Design review: a nanobody against LYR motif-containing protein 2

The binder covers a mostly helical face of LYR motif-containing protein 2 from Elasmobranchii (sharks and rays). This face has an oily groove of leucines, a methionine and an isoleucine, with a tyrosine and a tryptophan along one side and acidic residues around it. A good partner therefore has to fill the groove with greasy side chains and answer the acids with positive charge or hydrogen bonds. The binder is a nanobody, numbered here sequentially along its chain. Everything below is computed: the structures are models, and each verdict comes from a structure prediction model's interface score, not from an assay.

Target sequence: MAAGRFPAGVLSFKQFMHRQKVLSLYRKILKVIDEIPNEGDKQYLKNWARQEFKQNKNATDEDAVRMMFTHGNLQLKELENMLRLAK
Starting binder sequence: QVQLAETGGGLVQPGGARTLSCAASESVSRILRMGWYRQAPGKPRELVAEIPILGPGNYGDSLKGRFTISRDNAANTVNLQMNNLAPEDTALYYCNARRVRGRGSYDYWGQGTQVTVSS

Computed backbone of the complex, before any changes:
Amino acid sequence: MAAGRFPAGVLSFKQFMHRQKVLSLYRKILKVIDEIPNEGDKQYLKNWARQEFKQNKNATDEDAVRMMFTHGNLQLKELENMLRLAK
Amino acid sequence: QVQLAETGGGLVQPGGARTLSCAASESVSRILRMGWYRQAPGKPRELVAEIPILGPGNYGDSLKGRFTISRDNAANTVNLQMNNLAPEDTALYYCNARRVRGRGSYDYWGQGTQVTVSS
């Protein structure tokens, strides 16, 4: 029996919006990491960020996703502050 | 200059647990990553656990599941919970912090705290 309500492989609007928010946060984190002078530190944090993105990009539980964005945005702010204070 | 002070070491029985704490002289939110290393006599220093500013922590290969690293911003500490300790965990445990300053990155080390697991 075909899945008539939704085409196979199509994300729900909610899942699509969650994925876009995850991608946007990841891009912001990567841009801030690029400001780190030491290449080794830069790559260390990029590898960490890529790992976190892979773990979170397909999350479907709404409360888990909300906590993830709240935590991730705090981490981004901490990273920005760390770099500002390092100057 | 970041100063690091380790506490929580001591003598523990096999199978026991212990929490190590590392207090930093600067806010831990200014530090790129903090971690715990250990060195047993005659062995090279090895990574136990580390926690980057972006968290969560990472662990040495054979240590995951028994050890947990966490950051407590309110207490300005990084903590290592060690469970199910065995004699091979006997070592001097060092706190490390890596900080970006200007165009460079610098590592800071504590004096170390001894954990001894004896039967």

In the starting model, CDR2 does much of the filling. Binder I53 sits against target E78, L79 and M82, while binder L54 reaches target L45, W48, Q75 and L79. Binder P52 and P56 lie by target W48, and P52 also touches target Y44. In CDR1, binder L32 contacts target D41, Y44, L45 and M82, and R33 forms a salt bridge with D41. In CDR3, binder R98 makes a second salt bridge to D41, S105 hydrogen-bonds to the same residue, and V100 lies against target P37, M82 and A86. Framework residues R71 and N73 both engage target E78.

The first trial replaces a CDR2 proline, P52→G. The substitution is predicted to be neutral for binding, so the starting design stays the best so far. P52 rests on target Y44 and W48; G52 has no side chain and keeps only a slight contact with Y44. The lost proline surface was probably worth little here.

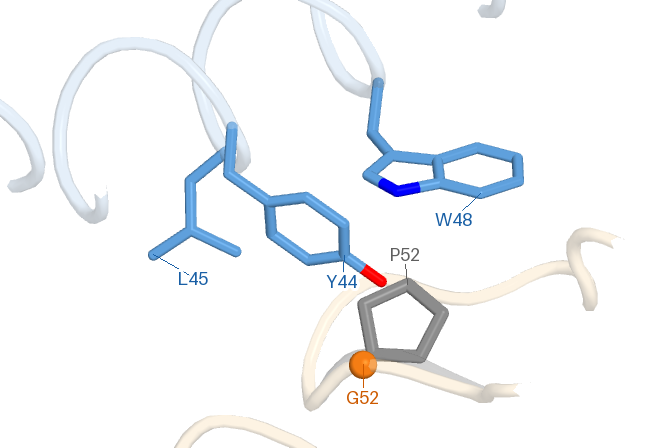
Close-up of P52→G, with the old side chain in gray, the new one in orange and target residues Y44, L45 and W48 in blue. Only one of the repeated predictions is pictured each time, with dashes for its possible hydrogen bonds; a bond that most other predictions lack is treated as absent in the text.

The next trial changes two CDR1 residues together, S29→D and R33→S. This binder is predicted to bind more weakly than the best design so far and is set aside. S33 makes no steady contact, so the salt bridge from R33 to target D41 is gone, and binder E50 also loses its hydrogen bond to target Y44. D29 adds a negative charge near target E78, which likely doesn't help either. The pair can't be split into separate blame.

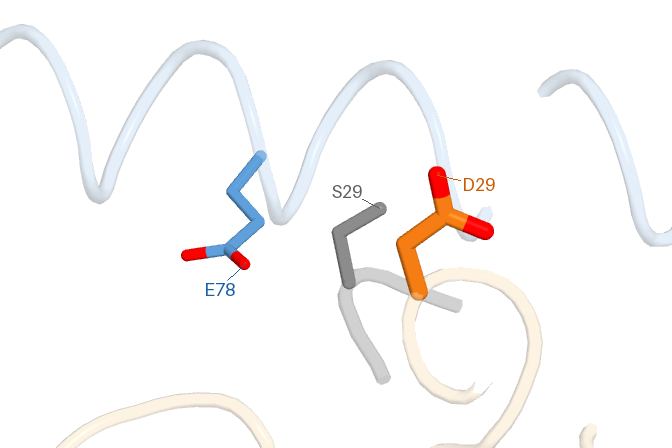
Close-up of S29→D, with target residue E78.

P56→G is tried on the starting design. The prediction is no change in binding, and the starting design is kept. P56 lies against target W48 and its backbone hydrogen-bonds there; G56 only grazes that tryptophan. Binder L54 gains contact with target I33 but loses its backbone hydrogen bond to Q75. These gains and losses may roughly cancel.

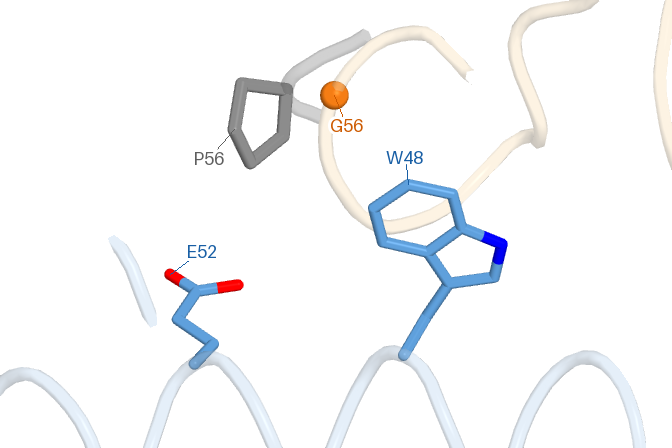
Close-up of P56→G, with target residues W48 and E52.

The next trial pairs L54→R in CDR2 with R98→P in CDR3. Relative to the best design so far, the two together greatly weaken the predicted association, and they are dropped. L54 fills the groove between target L45, W48, Q75 and L79, and R98 pairs with the acid D41. The variant gives no reliable model of either new residue at the interface. A charged side chain in a greasy pocket and the loss of a positive charge facing D41 are both plausible causes, but the trial doesn't separate them.

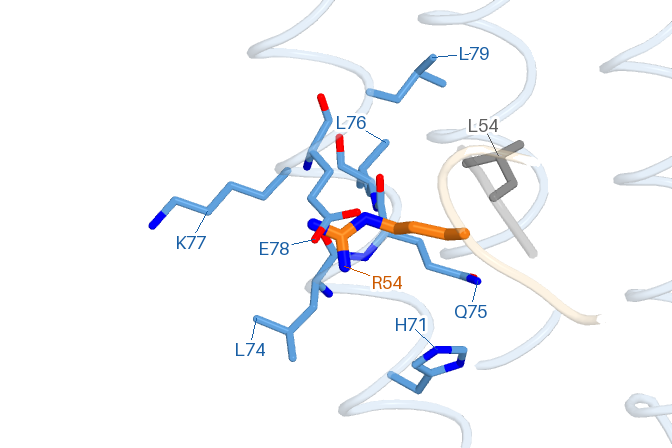
Close-up of L54→R, laid onto the earlier design's pose, with target residues H71, L74, Q75, L76, K77, E78 and L79.

N58→I is a single substitution at the edge of CDR2. The variant is predicted to bind the target about the same, and the best design so far does not change. N58 makes only slight contact with target Y44, whereas I58 rests fully against it. The extra greasy contact is real in the model, yet it brings no predicted gain.

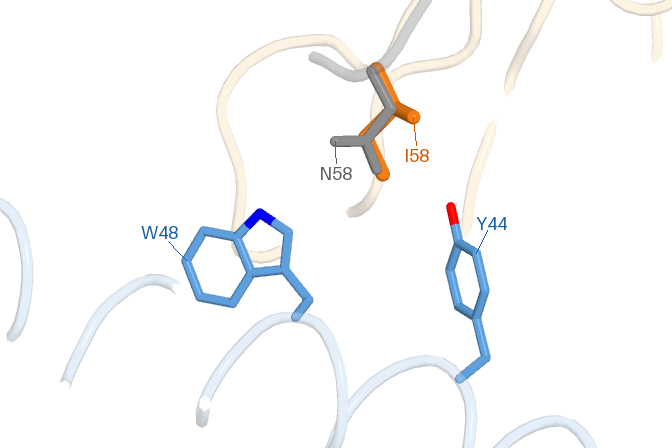
Close-up of N58→I, with target residues Y44 and W48.

G55→T and S105→K are tested together. The double substitution is predicted to be unfavorable for binding, so neither is carried forward. G55 gives backbone hydrogen bonds to target W48 and Q75, which T55 loses. S105 hydrogen-bonds to target D41, but K105 finds no steady partner despite its positive charge. The whole pose shifts, and the R33 salt bridge to D41 disappears as well. With so much moving at once, the cause can't be assigned to either residue.

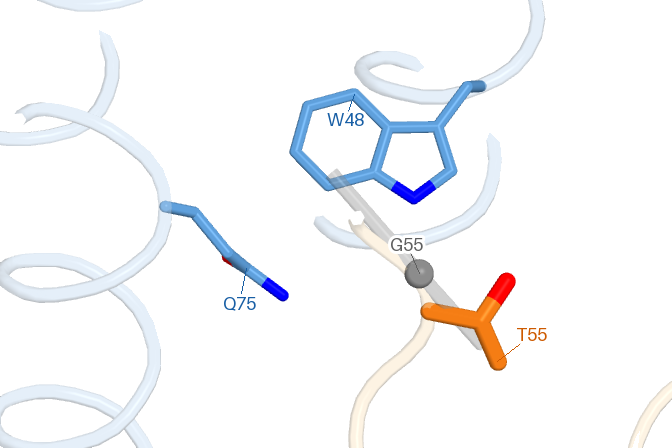
Close-up of G55→T, with target residues W48 and Q75.

P56→N is combined with R101→H. Binding to the target is predicted to be unchanged, and the starting design remains the best so far. N56 keeps a slight contact with target W48 in place of the proline's fuller one, and H101 touches target A86 as lightly as R101 did. Elsewhere the changes match those of P56→G: L54 gains I33 and loses its hydrogen bond to Q75.

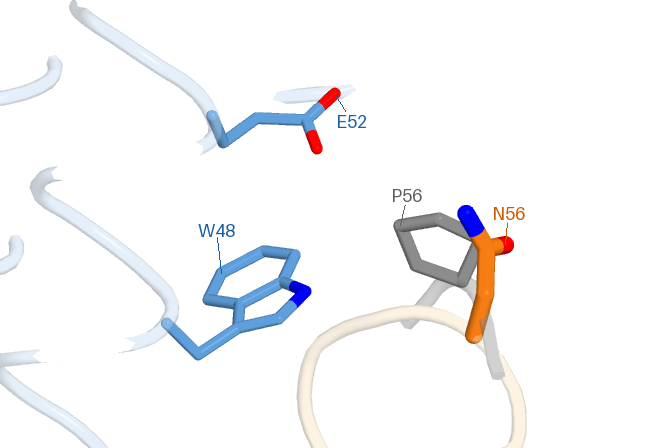
Close-up of P56→N, with target residues W48 and E52.

P56→A gives the same position a small greasy side chain. It is modelled as binding as strongly as the best design so far, and is not carried forward. A56 still rests on target W48 but no longer has the proline's backbone hydrogen bond to it. On this background, glycine, asparagine (with R101→H) and alanine all do about as well as proline, so the position looks tolerant of small residues.

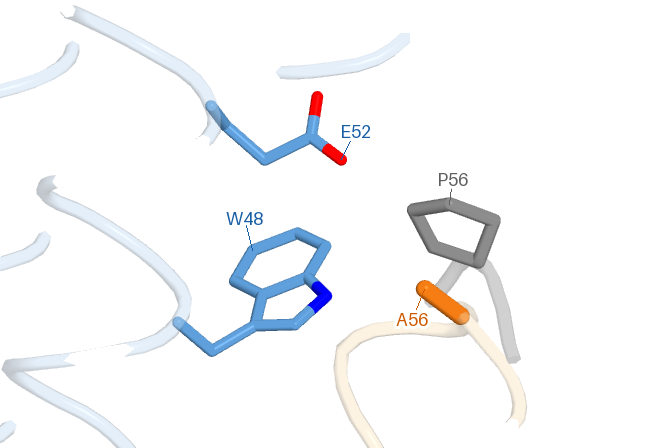
Close-up of P56→A, with target residues W48 and E52.

R30→S shortens a CDR1 side chain. The prediction is a better binder, and this becomes the best design so far. R30 lies along target L85; S30 sits instead against target M82. Trading a long charged side chain beside a leucine for a small neutral one may suit this greasy patch better. Binder L54 also gains contact with target I33, although G55 loses its hydrogen bond to Q75.

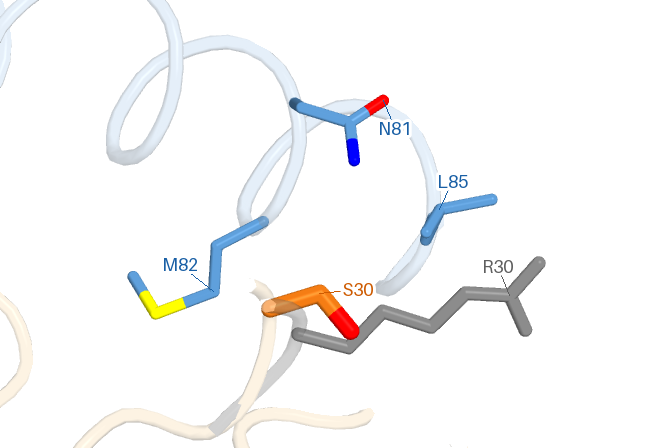
Close-up of R30→S, with target residues N81, M82 and L85.

From here S30 is part of the design, and G57→I is tried on it. The variant is predicted to bind the target worse, so G57 stays. G57 touches target W48 only slightly, and I57 has no steady contact at all. The cost appears elsewhere: binder L32 loses target M82, and I53 loses L45 and L79. The bulkier side chain may disturb the loop without earning any contact of its own.

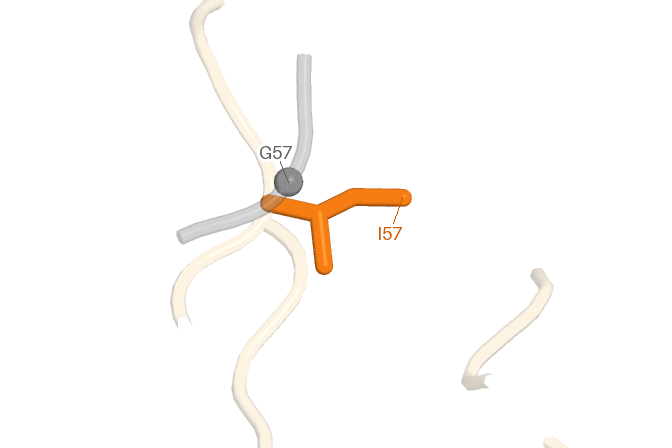
Close-up of G57→I, with no target residue near enough to be drawn.

L54→S cuts back the leucine in the groove. It is predicted to be unfavorable for binding, and L54 is kept. L54 contacts target I33, L45, Q75 and L79 and makes a backbone hydrogen bond to Q75; S54 keeps only its contact with Q75. A small polar side chain likely leaves the greasy pocket underfilled.

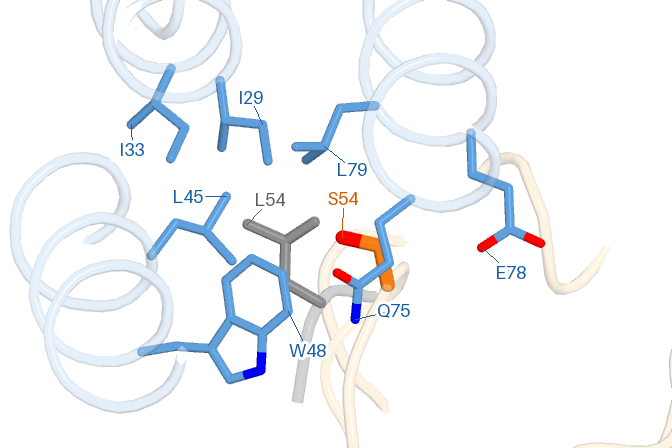
Close-up of L54→S, with target residues I29, I33, L45, W48, Q75, E78 and L79.

P52→N and G57→I are made together. Relative to the best design so far, the pair strengthens the predicted association, and both substitutions are carried forward. N52 touches target Y44 and L45, where P52 touched Y44 and W48. I57 again has no steady contact, while binder N58 now hydrogen-bonds to Y44. Since G57→I alone was predicted to be worse on this same background, N52 appears to supply the improvement, at least alongside I57.

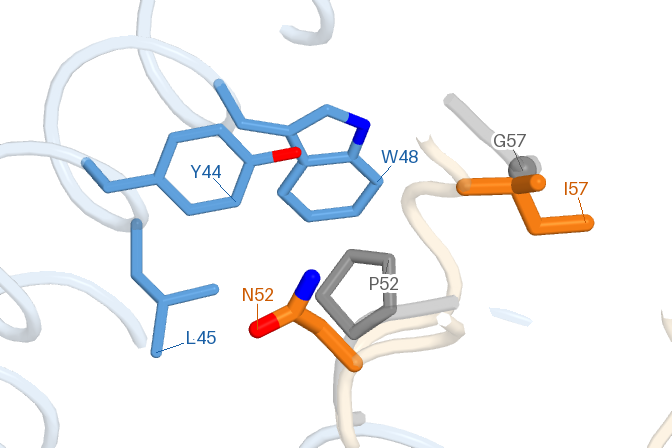
Close-up of P52→N and G57→I, with target residues Y44, L45 and W48.

S30→R restores the original arginine and is paired with P56→F. The expected result is no change in binding, and the best design so far keeps S30 and P56. R30 returns to target L85, and F56 lies against target W48 and E52. Binder L54, however, loses I33 and W48. An aromatic ring beside W48 brings no net predicted gain here, though the arginine could be masking an effect.

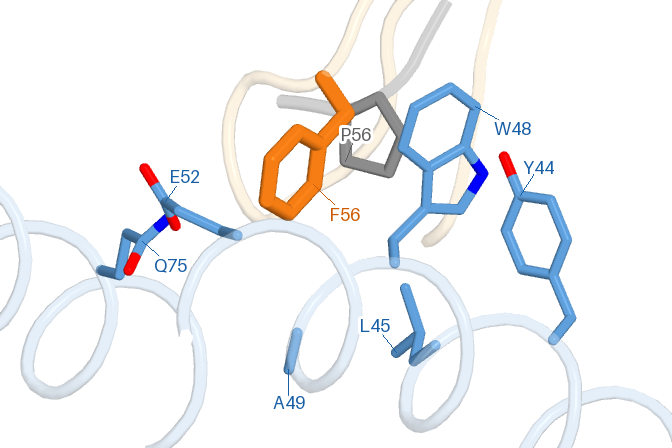
Close-up of P56→F, with target residues Y44, L45, W48, A49, E52 and Q75.

I53→Y puts a large polar aromatic where a compact isoleucine sits. It is predicted to weaken binding severely and is rejected. I53 nestles among target E78, L79 and M82. With Y53 the model no longer places this residue with confidence, which suggests that the larger ring does not fit the same space.

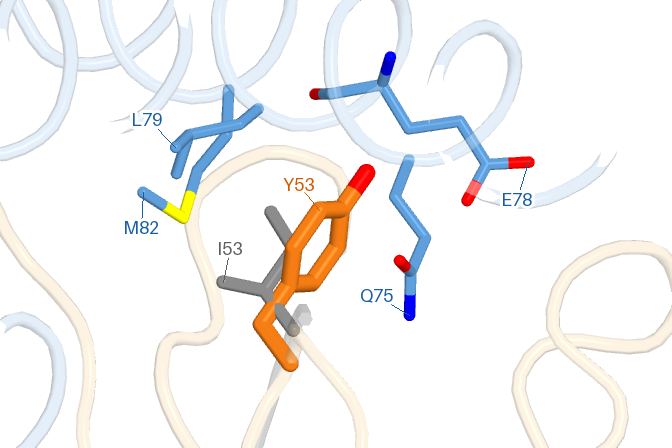
Close-up of I53→Y, with target residues Q75, E78, L79 and M82.

P56→G returns, now in the design carrying S30, N52 and I57. This binder is predicted to bind more strongly than the best design so far, and G56 is carried forward. P56 had contacted target Y44 and W48; G56 only brushes W48. Binder E50 regains its hydrogen bond to Y44 and L32 regains L45, while the R33 salt bridge to D41 and the N58 hydrogen bond to Y44 are lost. The same change was neutral on the starting design, so its value seems to depend on the surrounding loop.

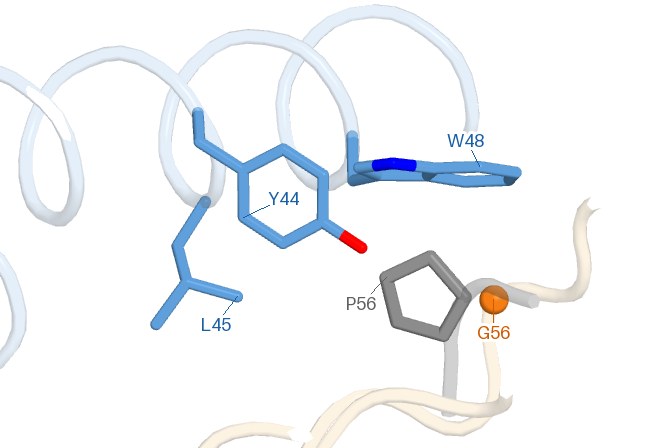
Close-up of P56→G, with target residues Y44, L45 and W48.

G56→L tests a larger greasy side chain at that position. The prediction is a worse binder, and G56 stays. L56 does gain contact with target W48, and the R33 salt bridge to D41 returns. But binder S29 and N73 lose their contacts with target E78, and S30 loses M82. Local contact with the tryptophan probably costs more across the interface than it adds.

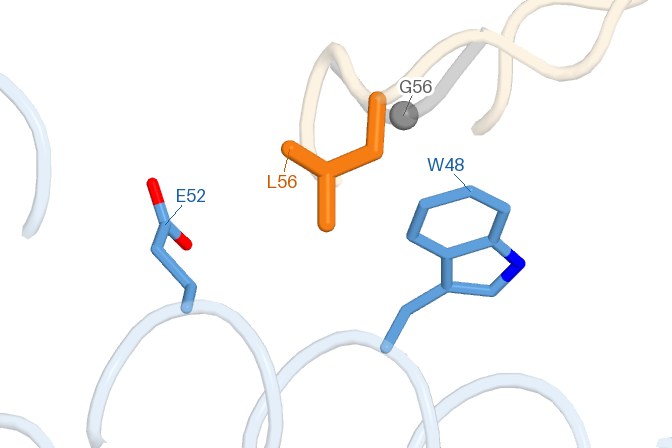
Close-up of G56→L, with target residues W48 and E52.

N52→P puts the original proline back, with everything else kept. It is predicted to be strongly unfavorable for binding, and N52 is retained. N52 hydrogen-bonds to target Y44 and also touches L45; P52 keeps only its packing on Y44. The R33 salt bridge to D41 reappears, yet it does not rescue the score. The lost polar partner for the tyrosine is a likely part of the reason.

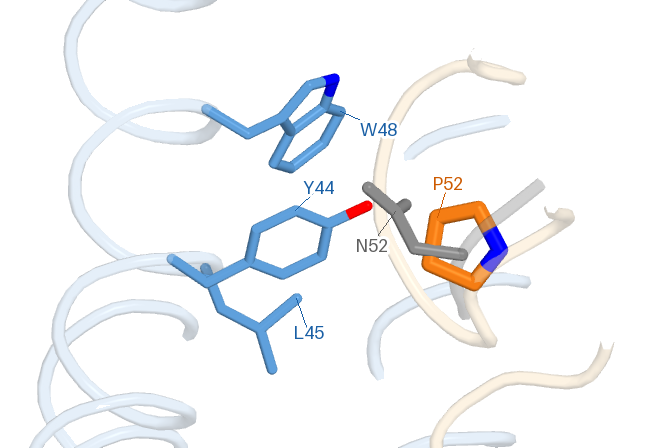
Close-up of N52→P, with target residues Y44, L45 and W48.

L32→I in CDR1 is paired with S105→P in CDR3. Together they are predicted to weaken binding to the target, and neither is kept. I32 holds on to target D41 and L45 but loses Y44 and M82, and P105 gives up the hydrogen bond to D41. Both losses look unhelpful, but the trial can't rank them.

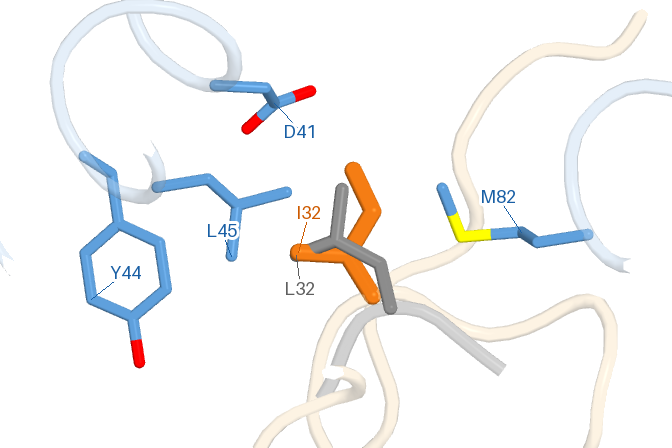
Close-up of L32→I, with target residues D41, Y44, L45 and M82.

The best design overall is the one that carries R30→S, P52→N, P56→G and G57→I, and it is predicted to bind far better than the starting design.

Final binder sequence: QVQLAETGGGLVQPGGARTLSCAASESVSSILRMGWYRQAPGKPRELVAEINILGGINYGDSLKGRFTISRDNAANTVNLQMNNLAPEDTALYYCNARRVRGRGSYDYWGQGTQVTVSS

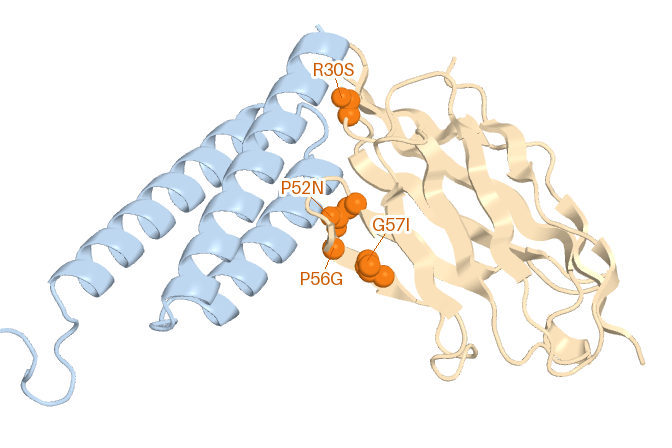
The whole final complex, with the target in pale blue, the binder in pale orange and the side chains that differ from the start as orange spheres.

What this target wants, as far as the predictions go, is a compact greasy core from CDR2. Position 54 favors leucine, set among target L45, W48, A49, Q75 and L79; serine is predicted to be worse, and arginine fared far worse in a pair. Position 53 favors isoleucine against L45, E78, L79 and M82, and tyrosine there is best avoided. Leucine at 32 also looks worth keeping, though isoleucine was tried only alongside another change.

Next to that core, target Y44 favors a polar neighbor: asparagine at 52 is strongly preferred over proline in the final setting. At 56, small residues are tolerated and glycine does best once N52 and I57 are present, while leucine is disfavored and phenylalanine showed no gain. At 30, serine beats arginine in the one clean comparison. Isoleucine at 57 is predicted to hurt without N52, so it should not be copied on its own.

Around the rim, target D41 suits a positive charge from R98 and a hydrogen bond from S105, and E78 suits R71 and N73. The support from the trials is weaker here, because R98, S105 and R33 were changed only in pairs, and R71 and N73 were never changed. The R33 salt bridge to D41 is absent from the best design and present in two weaker variants, so it is no guide by itself. More broadly, adding contact at the edge, as I58 and L56 do, does not reliably improve the prediction; protecting the core comes first.